Changing the side chains of a minibinder against an HPt domain-containing protein

The target was the HPt domain-containing protein from Thiocapsa imhoffii.

Target sequence: MTAWWTSVTATPANPAGQSAAPADDESRPLPAPDPGEVLDLAVLIRLEADLGRESVRELLTLFGSEAARRCTRLEAAIAAGDPLEAAKEAHALKGSALTFGACRLSACALSFEQAGRGGDLNFIVQSMPQLLGLLQETQRQLGAHFGA

Starting binder sequence: SESIEEKIRERLEDLEDDEEEFERIEQFLEWIKDLAKELKKEGKLDEDNVDTFVYRFVGKFRKELKKEKGIEFSLEIKENLFSLAMEIVEEAI

The predicted pose of the binder on its target:
Amino acid sequence: MTAWWTSVTATPANPAGQSAAPADDESRPLPAPDPGEVLDLAVLIRLEADLGRESVRELLTLFGSEAARRCTRLEAAIAAGDPLEAAKEAHALKGSALTFGACRLSACALSFEQAGRGGDLNFIVQSMPQLLGLLQETQRQLGAHFGA
Amino acid sequence: SESIEEKIRERLEDLEDDEEEFERIEQFLEWIKDLAKELKKEGKLDEDNVDTFVYRFVGKFRKELKKEKGIEFSLEIKENLFSLAMEIVEEAI
Repeated sequence: MTAWWTSVTATPANPAGQSAAPADDESRPLPAPDPGEVLDLAVLIRLEADLGRESVRELLTLFGSEAARRCTRLEAAIAAGDPLEAAKEAHALKGSALTFGACRLSACALSFEQAGRGGDLNFIVQSMPQLLGLLQETQRQLGAHFGA
Repeated sequence: SESIEEKIRERLEDLEDDEEEFERIEQFLEWIKDLAKELKKEGKLDEDNVDTFVYRFVGKFRKELKKEKGIEFSLEIKENLFSLAMEIVEEAI
């Protein structure tokens, strides 16, 4: 069944949605999300257009389990006093968040990544409740958007 | 290094008894590996967008399997396929 798969793919231009938005017109940028917005709707609209609503719903289940796994490993890195491992887990969470337009979660994950690379576990420990709250709100809004 | 066939057997043991599913996953993983290499060469794939690349193509692959063959994977297989695809793509770039 090899040929069927190769017939369904287009060369991806921008897995994070950056190329698609600028590729339409670099002189006419998509509206930026409002300050405090949890989700970037332009990313979600493109993701649904690319994959269809049902496929995105299935990916949301995967996103949820992946994010939970990363948070568990992040907490373990904190307990072990291992800021570089915390940075690695935060980087992975940032990547998952970007895929679904979770712009506030990805920004928070970036700050955790930067803090971990700088050895600042105290920032990560103090900010962990904020990350978990953003993840929970992100999952709620993604579910509401796609009817999951 | 370890072949994709060997990696599937290690990470997706439940599939060893379903030759059709095994073959499709192997072909997809080989294809996404080769695509990742080409996109890296073109400057279109890097550490900042690799997660999105893998999510989208794992999503497309599963959508097509469900559409064409009615194949649905358990959550465990979905997680392991994603993890394996990430590993393969990251090693390729």

Every structure and effect on binding described here came from computation, not experiment.

Step 1. Set against the starting binder, the p.Arg24Met, p.Phe57Tyr variant was predicted to bind more strongly, and it became the parent, the design on which further changes were made. Arg24, in helix 2, had rested against target Met1 and Trp4; methionine kept only Trp4, whose indole suits a flexible, nonpolar neighbour. In helix 3, position 57 gave up target Thr9 and Pro12 and merely grazed Trp5, while binder Leu75 reached target Thr61. These contacts did not clearly explain the gain.

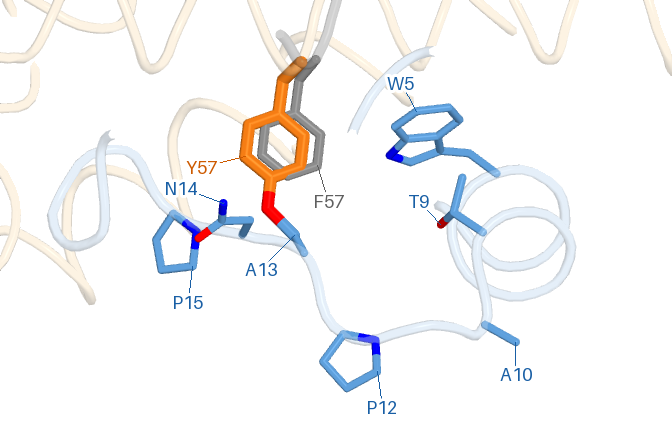
Binder change p.Phe57Tyr, with the old side chain gray, the new one orange, and target residues including Trp5, Thr9 and Pro12 blue. The close-ups each come from a single predicted structure, whose polar contacts are dashed; the discussion ignores those that don't recur across predictions.

Step 2. The p.Phe28Trp, p.Lys63Gln variant was modelled to bind about as well as the parent, which was retained. The larger ring at 28 lay against target Trp5 as phenylalanine had. Glutamine preserved lysine's hydrogen bond to the backbone of target Leu51, suggesting that a neutral donor could serve at 63.

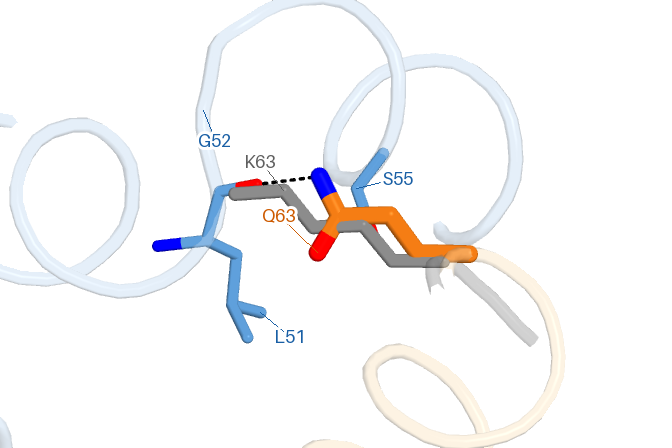
Binder change p.Lys63Gln beside target Leu51, Gly52 and Ser55.

Step 3. Versus the parent, the p.Asn49Tyr, p.Asp51Leu, p.Thr52His, p.Lys60Tyr variant was predicted to be much the weaker binder and was dropped. It could not be placed reliably, so its contacts were unknown. Binder Thr52 had formed backbone and side-chain hydrogen bonds with target Thr99, while positions 49, 51 and 60 had touched target Ala16, Gly95, and Trp5 with Leu51, respectively. Bulky rings may have crowded these sites, but no single change could be blamed.

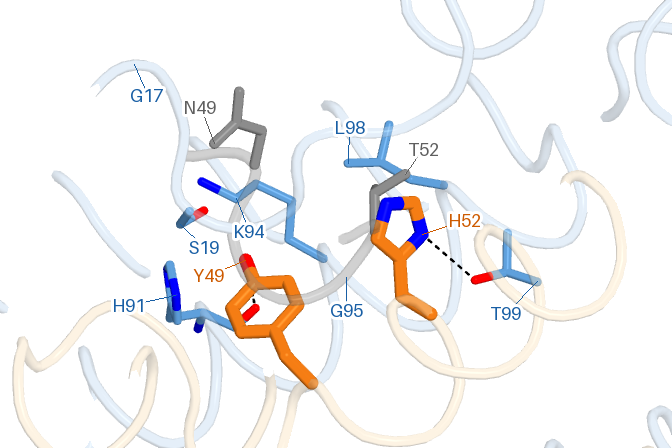
Binder changes p.Thr52His and p.Asn49Tyr near target His91, Gly95 and Thr99.

Step 4. For p.Asp51Gln with p.Glu64Asp, the computed outcome was flat, and the parent stayed. The longer, neutral Gln51 added target Ala92 to its contact with Gly95. The shorter Asp64 kept target Val8 but exchanged Trp5 for Trp4, and binder Tyr55 lost its hydrogen bond to target Ser96. Either both changes mattered little or their effects cancelled.

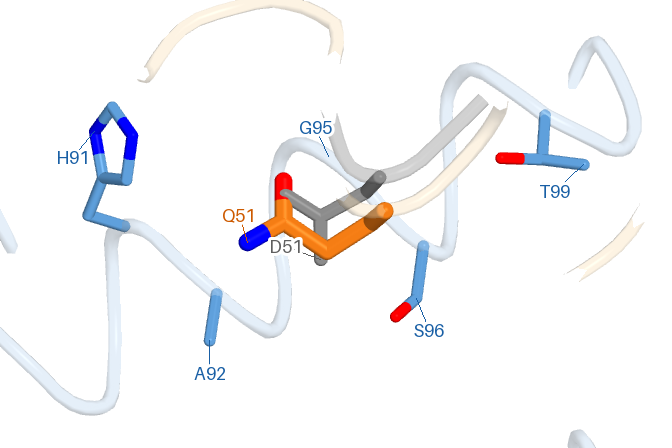
Binder change p.Asp51Gln with target Ala92, Gly95 and Ser96.

Step 5. Pairing p.Met24Arg with p.Glu64Asp gave a predicted regression from the parent, and neither was kept. The restored arginine lost methionine's packing against target Trp4 and only brushed Trp5. Asp64 made a hydrogen bond to target Trp4 but no longer covered Trp5 and Val8. Both changes withdrew nonpolar contact from the target's tryptophan patch, a plausible cause of the decline.

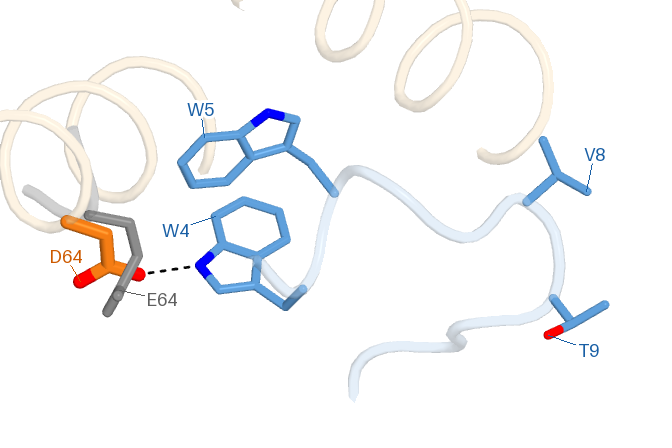
Binder change p.Glu64Asp beside target Trp4, Trp5 and Val8.

Step 6. Next to the parent, the p.Arg56Tyr, p.Glu64Asp, p.Phe82Tyr, p.Leu84Val variant was expected to bind far worse and was discarded. Tyr56 traded a salt bridge with target Asp50 for packing against Pro15, Asp50 and Leu51. Asp64 again lost target Trp5, and Tyr82 kept target Glu66 but left Leu62. Position 84 had no lasting target contact either way, although valine's branching could have unsettled helix 4. The four effects could not be separated.

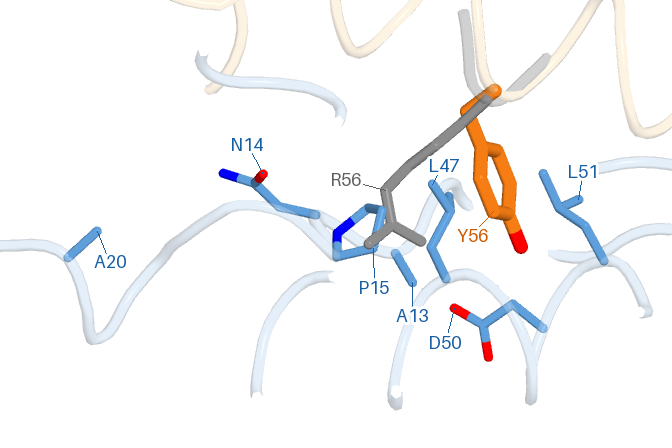
Binder change p.Arg56Tyr near target Pro15, Asp50 and Leu51.

Step 7. The p.Glu47Leu, p.Leu65Phe variant, set against the parent, was a weaker predicted binder and was not adopted. Binder loop position 47 kept its backbone hydrogen bond to target His91 but stopped packing against that residue. Phe65, though larger than leucine, only skimmed target Trp4, where leucine had fitted snugly. Contacts with target Pro15, Ala16 and Leu51 also lapsed, so several small losses may have added up.

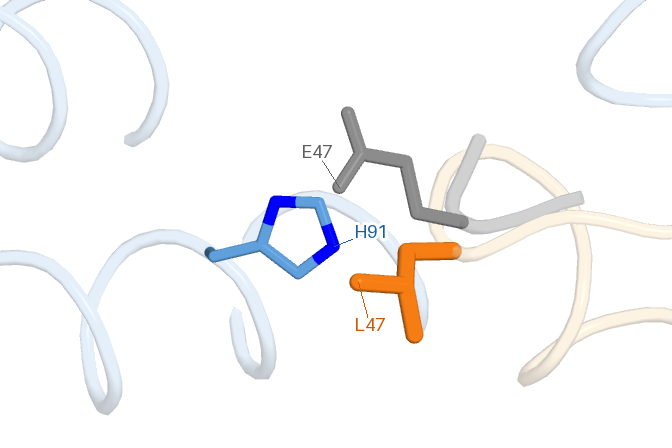
Binder change p.Glu47Leu beside target His91.

Step 8. The p.Trp31Glu, p.Glu47Gln, p.Tyr55His, p.Phe61Tyr variant was modelled to bind far worse than the parent and was set aside. No trustworthy arrangement of the complex emerged. In the parent, Tyr55 had nestled among target Leu62, Phe63, Ser96, Thr99 and Phe100; binder Trp31 and Phe61 had met the target's tryptophan patch, and binder Glu47 had touched target His91. A smaller, more polar ring at 55 and a charge at 31 were plausible culprits, though neither was tested alone.

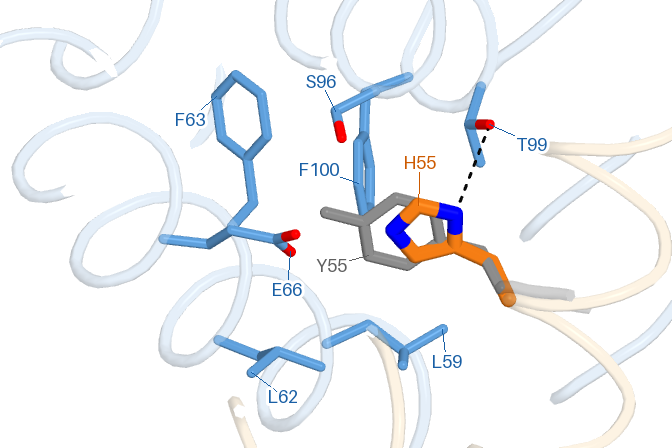
Binder change p.Tyr55His among target Leu62, Phe63, Ser96 and Phe100.

Step 9. Versus the parent, the p.Gln27Val, p.Asp48Asn, p.Lys63Leu, p.Ser83Gln variant was computed to be the weaker binder and went no further. Position 27 shifted from target Met1 and Thr2 to Thr2 and Trp5, position 48 remained peripheral, and Gln83 gained a hydrogen bond to target Glu66. Leu63, lacking a side-chain donor, lost the bond to the backbone of target Leu51. That loss may have contributed, since glutamine had kept the bond and been tolerated in step 2.

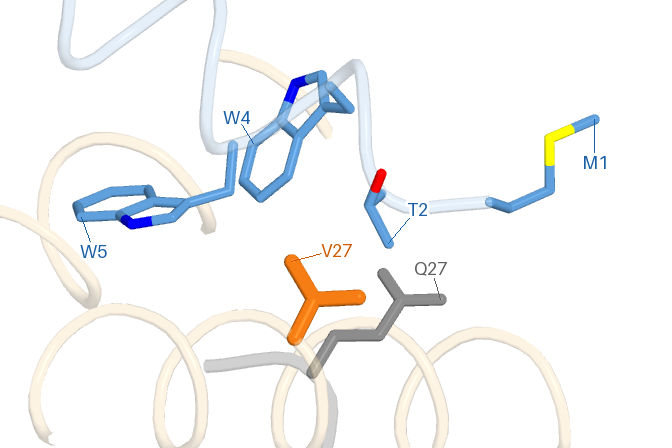
Binder change p.Gln27Val with target Met1, Thr2 and Trp5.

Step 10. With p.Leu39Tyr and p.Phe61Tyr, computed binding was level with the parent, which remained in place. Position 39 exchanged packing against target Pro15 for a hydrogen bond to the backbone of target Ala13. Tyr61 lay against target Trp4 and Trp5 just as phenylalanine had, making its hydroxyl an unlikely main cause of the result in step 8.

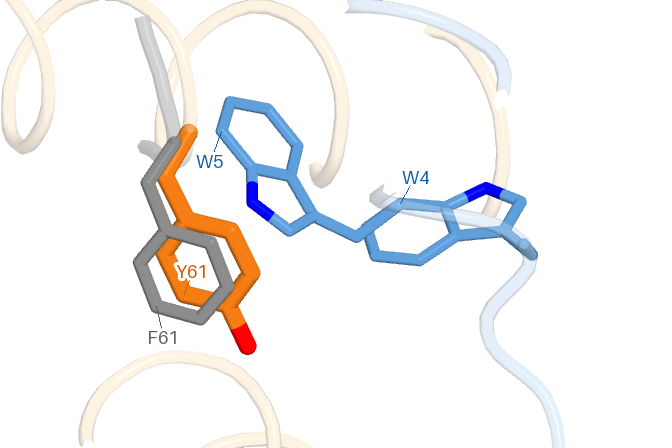
Binder change p.Phe61Tyr beside target Trp4 and Trp5.

Step 11. Combining p.Asp51Gln with p.Arg56Tyr gave a predicted improvement, and this variant became the parent. Gln51 again reached target Ala92 as well as Gly95, and Tyr56 replaced the salt bridge to target Asp50 with packing across Asp50 and Leu51. Binder Tyr55 switched its hydrogen bond from target Ser96 to Glu66 and also touched target Leu59. Both changes had appeared without benefit in steps 4 and 6, each alongside p.Glu64Asp. Their earlier companions may have masked a gain, or the two may have needed each other.

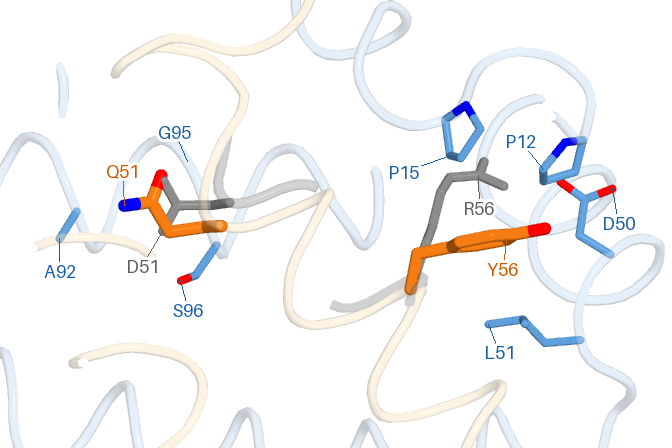
Binder changes p.Arg56Tyr and p.Asp51Gln with target Asp50, Leu51, Ala92 and Gly95.

Step 12. Next to this parent, the p.Gln51Asp, p.Tyr55Phe variant was predicted to bind far worse and was rejected. Asp51 kept target Gly95 but lost Ala92. Phe55 retained most of tyrosine's neighbours but lost target Leu59 and Glu66, having no hydroxyl to offer the carboxylate. A salt bridge between binder Glu90 and target Arg70 also disappeared. The hydroxyl probably mattered, although the reversion at 51 may have shared responsibility.

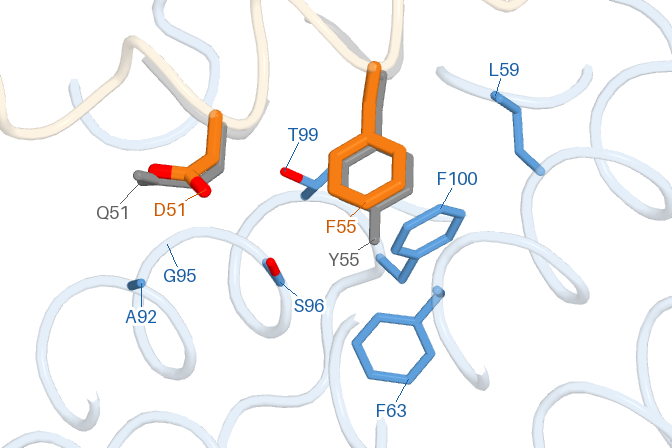
Binder changes p.Tyr55Phe and p.Gln51Asp near target Leu59, Phe63, Ala92 and Gly95.

Step 13. The p.Glu21Val, p.Thr52Ser, p.Arg62Leu, p.Ser83Asp variant, set against the parent, was a stronger predicted binder and replaced it. Asp83 formed a salt bridge with target Arg69, which serine had scarcely reached. Binder Leu62 settled against target Glu58, where arginine had made only glancing contact. Ser52 preserved threonine's hydrogen bonds to target Thr99, and position 21 made no persistent target contact. The new charge pair and closer packing were reasonable explanations, but neither was isolated.

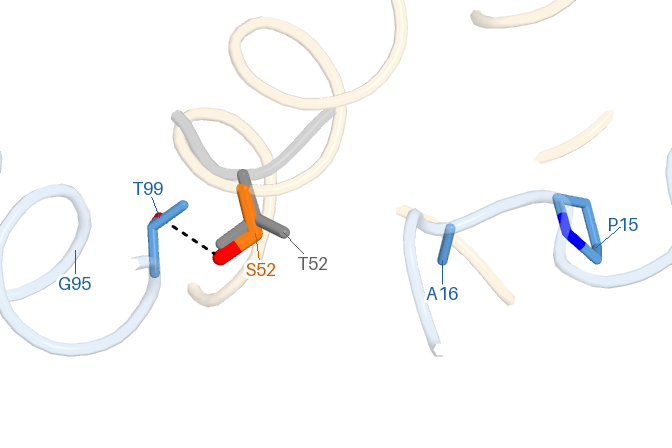
Binder change p.Thr52Ser beside target Ala16, Gly95 and Thr99.

Step 14. The p.Leu39Phe, p.Phe53Leu, p.Lys63Gln, p.Leu65Tyr variant was modelled to bind about as well as the parent and was not carried forward. Position 39 moved from target Pro15 to Asn14, while Leu53 closed in on target Pro15, perhaps compensating. Gln63 again held the backbone of target Leu51. Tyr65 largely lost target Trp4, suggesting that the similar loss in step 7 had not been the whole explanation there.

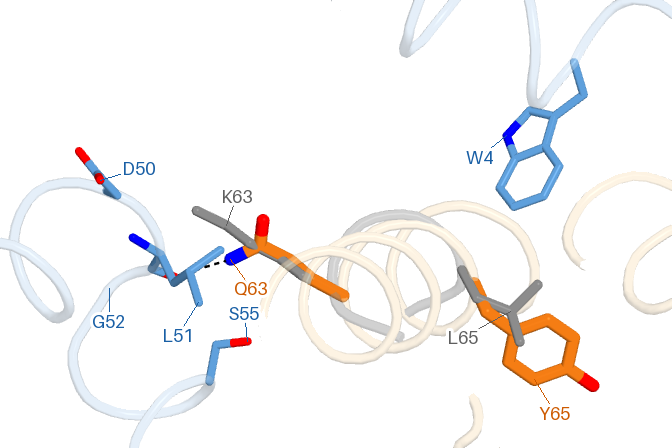
Binder changes p.Lys63Gln and p.Leu65Tyr with target Trp4, Leu51 and Ser55.

Step 15. Versus the parent, the p.Gly59Ala, p.Glu79Leu variant was expected to be the weaker binder and was dropped. Leu79 still lay against target Leu62 and Ser65 but could not reproduce glutamate's hydrogen bond to the serine. Ala59 gained target Leu51 and Leu59, yet binder Tyr56 and Lys63 lost packing against target Asp50 and Leu51, respectively. The missing hydrogen bond, or displacement by the added methyl group, could have accounted for the decline.

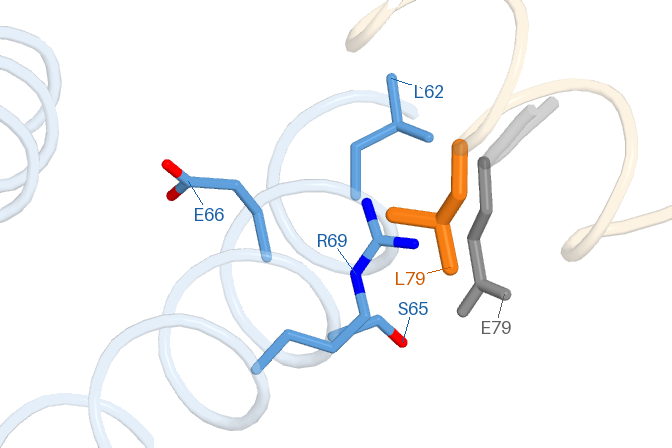
Binder change p.Glu79Leu near target Leu62, Ser65 and Glu66.

Step 16. For p.Met24Pro with p.Tyr56Phe, the computed effect on binding was neutral, so the parent stood. Proline maintained methionine's contact with target Trp4. Phe56 kept target Asp50 and Leu51 while swapping Gly17 for Pro15, which suggested that the ring mattered more than the hydroxyl at this position.

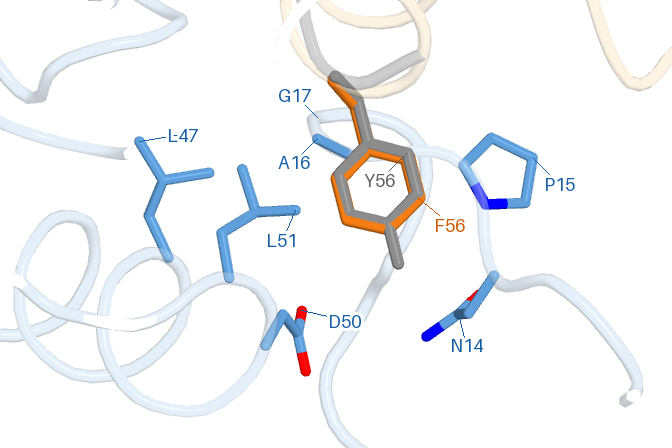
Binder change p.Tyr56Phe with target Pro15, Gly17, Asp50 and Leu51.

Step 17. Introducing p.Gln51Trp and p.Phe53Leu made no appreciable difference to predicted binding, and the parent was kept. Trp51 spread beyond target Gly95 and Ser96 onto His91 and Ala92, while position 53 remained marginal beside target Pro15 and Ala16. Binder Ser52 and Tyr55 lost packing against target Thr99 and Glu66, respectively, possibly offsetting the wider coverage.

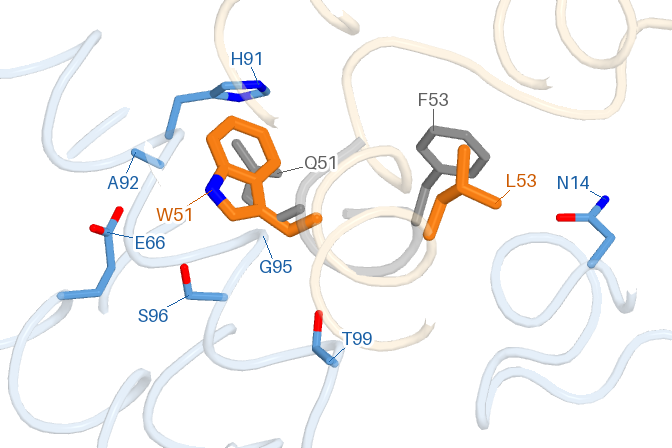
Binder changes p.Gln51Trp and p.Phe53Leu near target His91, Ala92, Gly95 and Ser96.

The best design was the one from step 13, predicted to bind far better than the start. It carried p.Glu21Val, p.Arg24Met, p.Asp51Gln, p.Thr52Ser, p.Arg56Tyr, p.Phe57Tyr, p.Arg62Leu and p.Ser83Asp.

Final binder sequence: SESIEEKIRERLEDLEDDEEVFEMIEQFLEWIKDLAKELKKEGKLDEDNVQSFVYYYVGKFLKELKKEKGIEFSLEIKENLFDLAMEIVEEAI

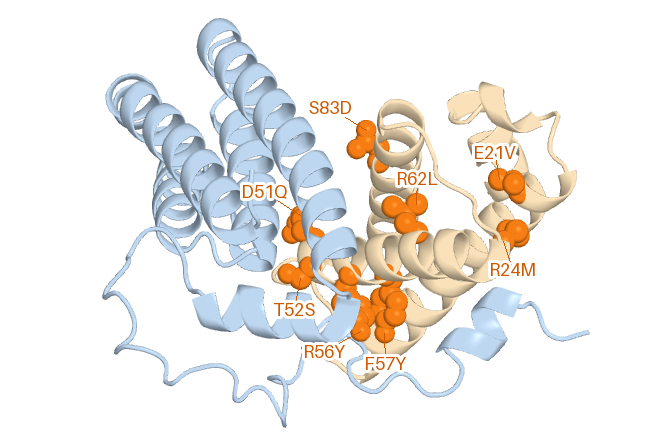
The final complex, with the target pale blue, the binder pale orange, and side chains that differ from the start as orange spheres.

The predictions favored an interface centred on binder helix 3. Tyrosine suited position 55, its ring among target Leu62, Phe63 and Phe100 and its hydroxyl bonded to target Glu66. Around it, they favored a small hydroxyl side chain at 52 for target Thr99, a neutral residue with some reach at 51, an aromatic ring at 56 over target Asp50 and Leu51, and a hydrogen-bond donor at 63. Target Trp4 and Trp5 were best met by a nonpolar residue at binder position 24, aromatics at 28, 31 and 61, and glutamate at 64. On helix 4, carboxylates at 79 and 83 matched target Ser65 and Arg69.

The predictions argued against replacing binder Tyr55, putting bulk at 52 or charge at 31, shortening 64, and exchanging the hydrogen-bonding groups at 63 or 79 for leucine. Because every step combined changes, each of these preferences remained an inference.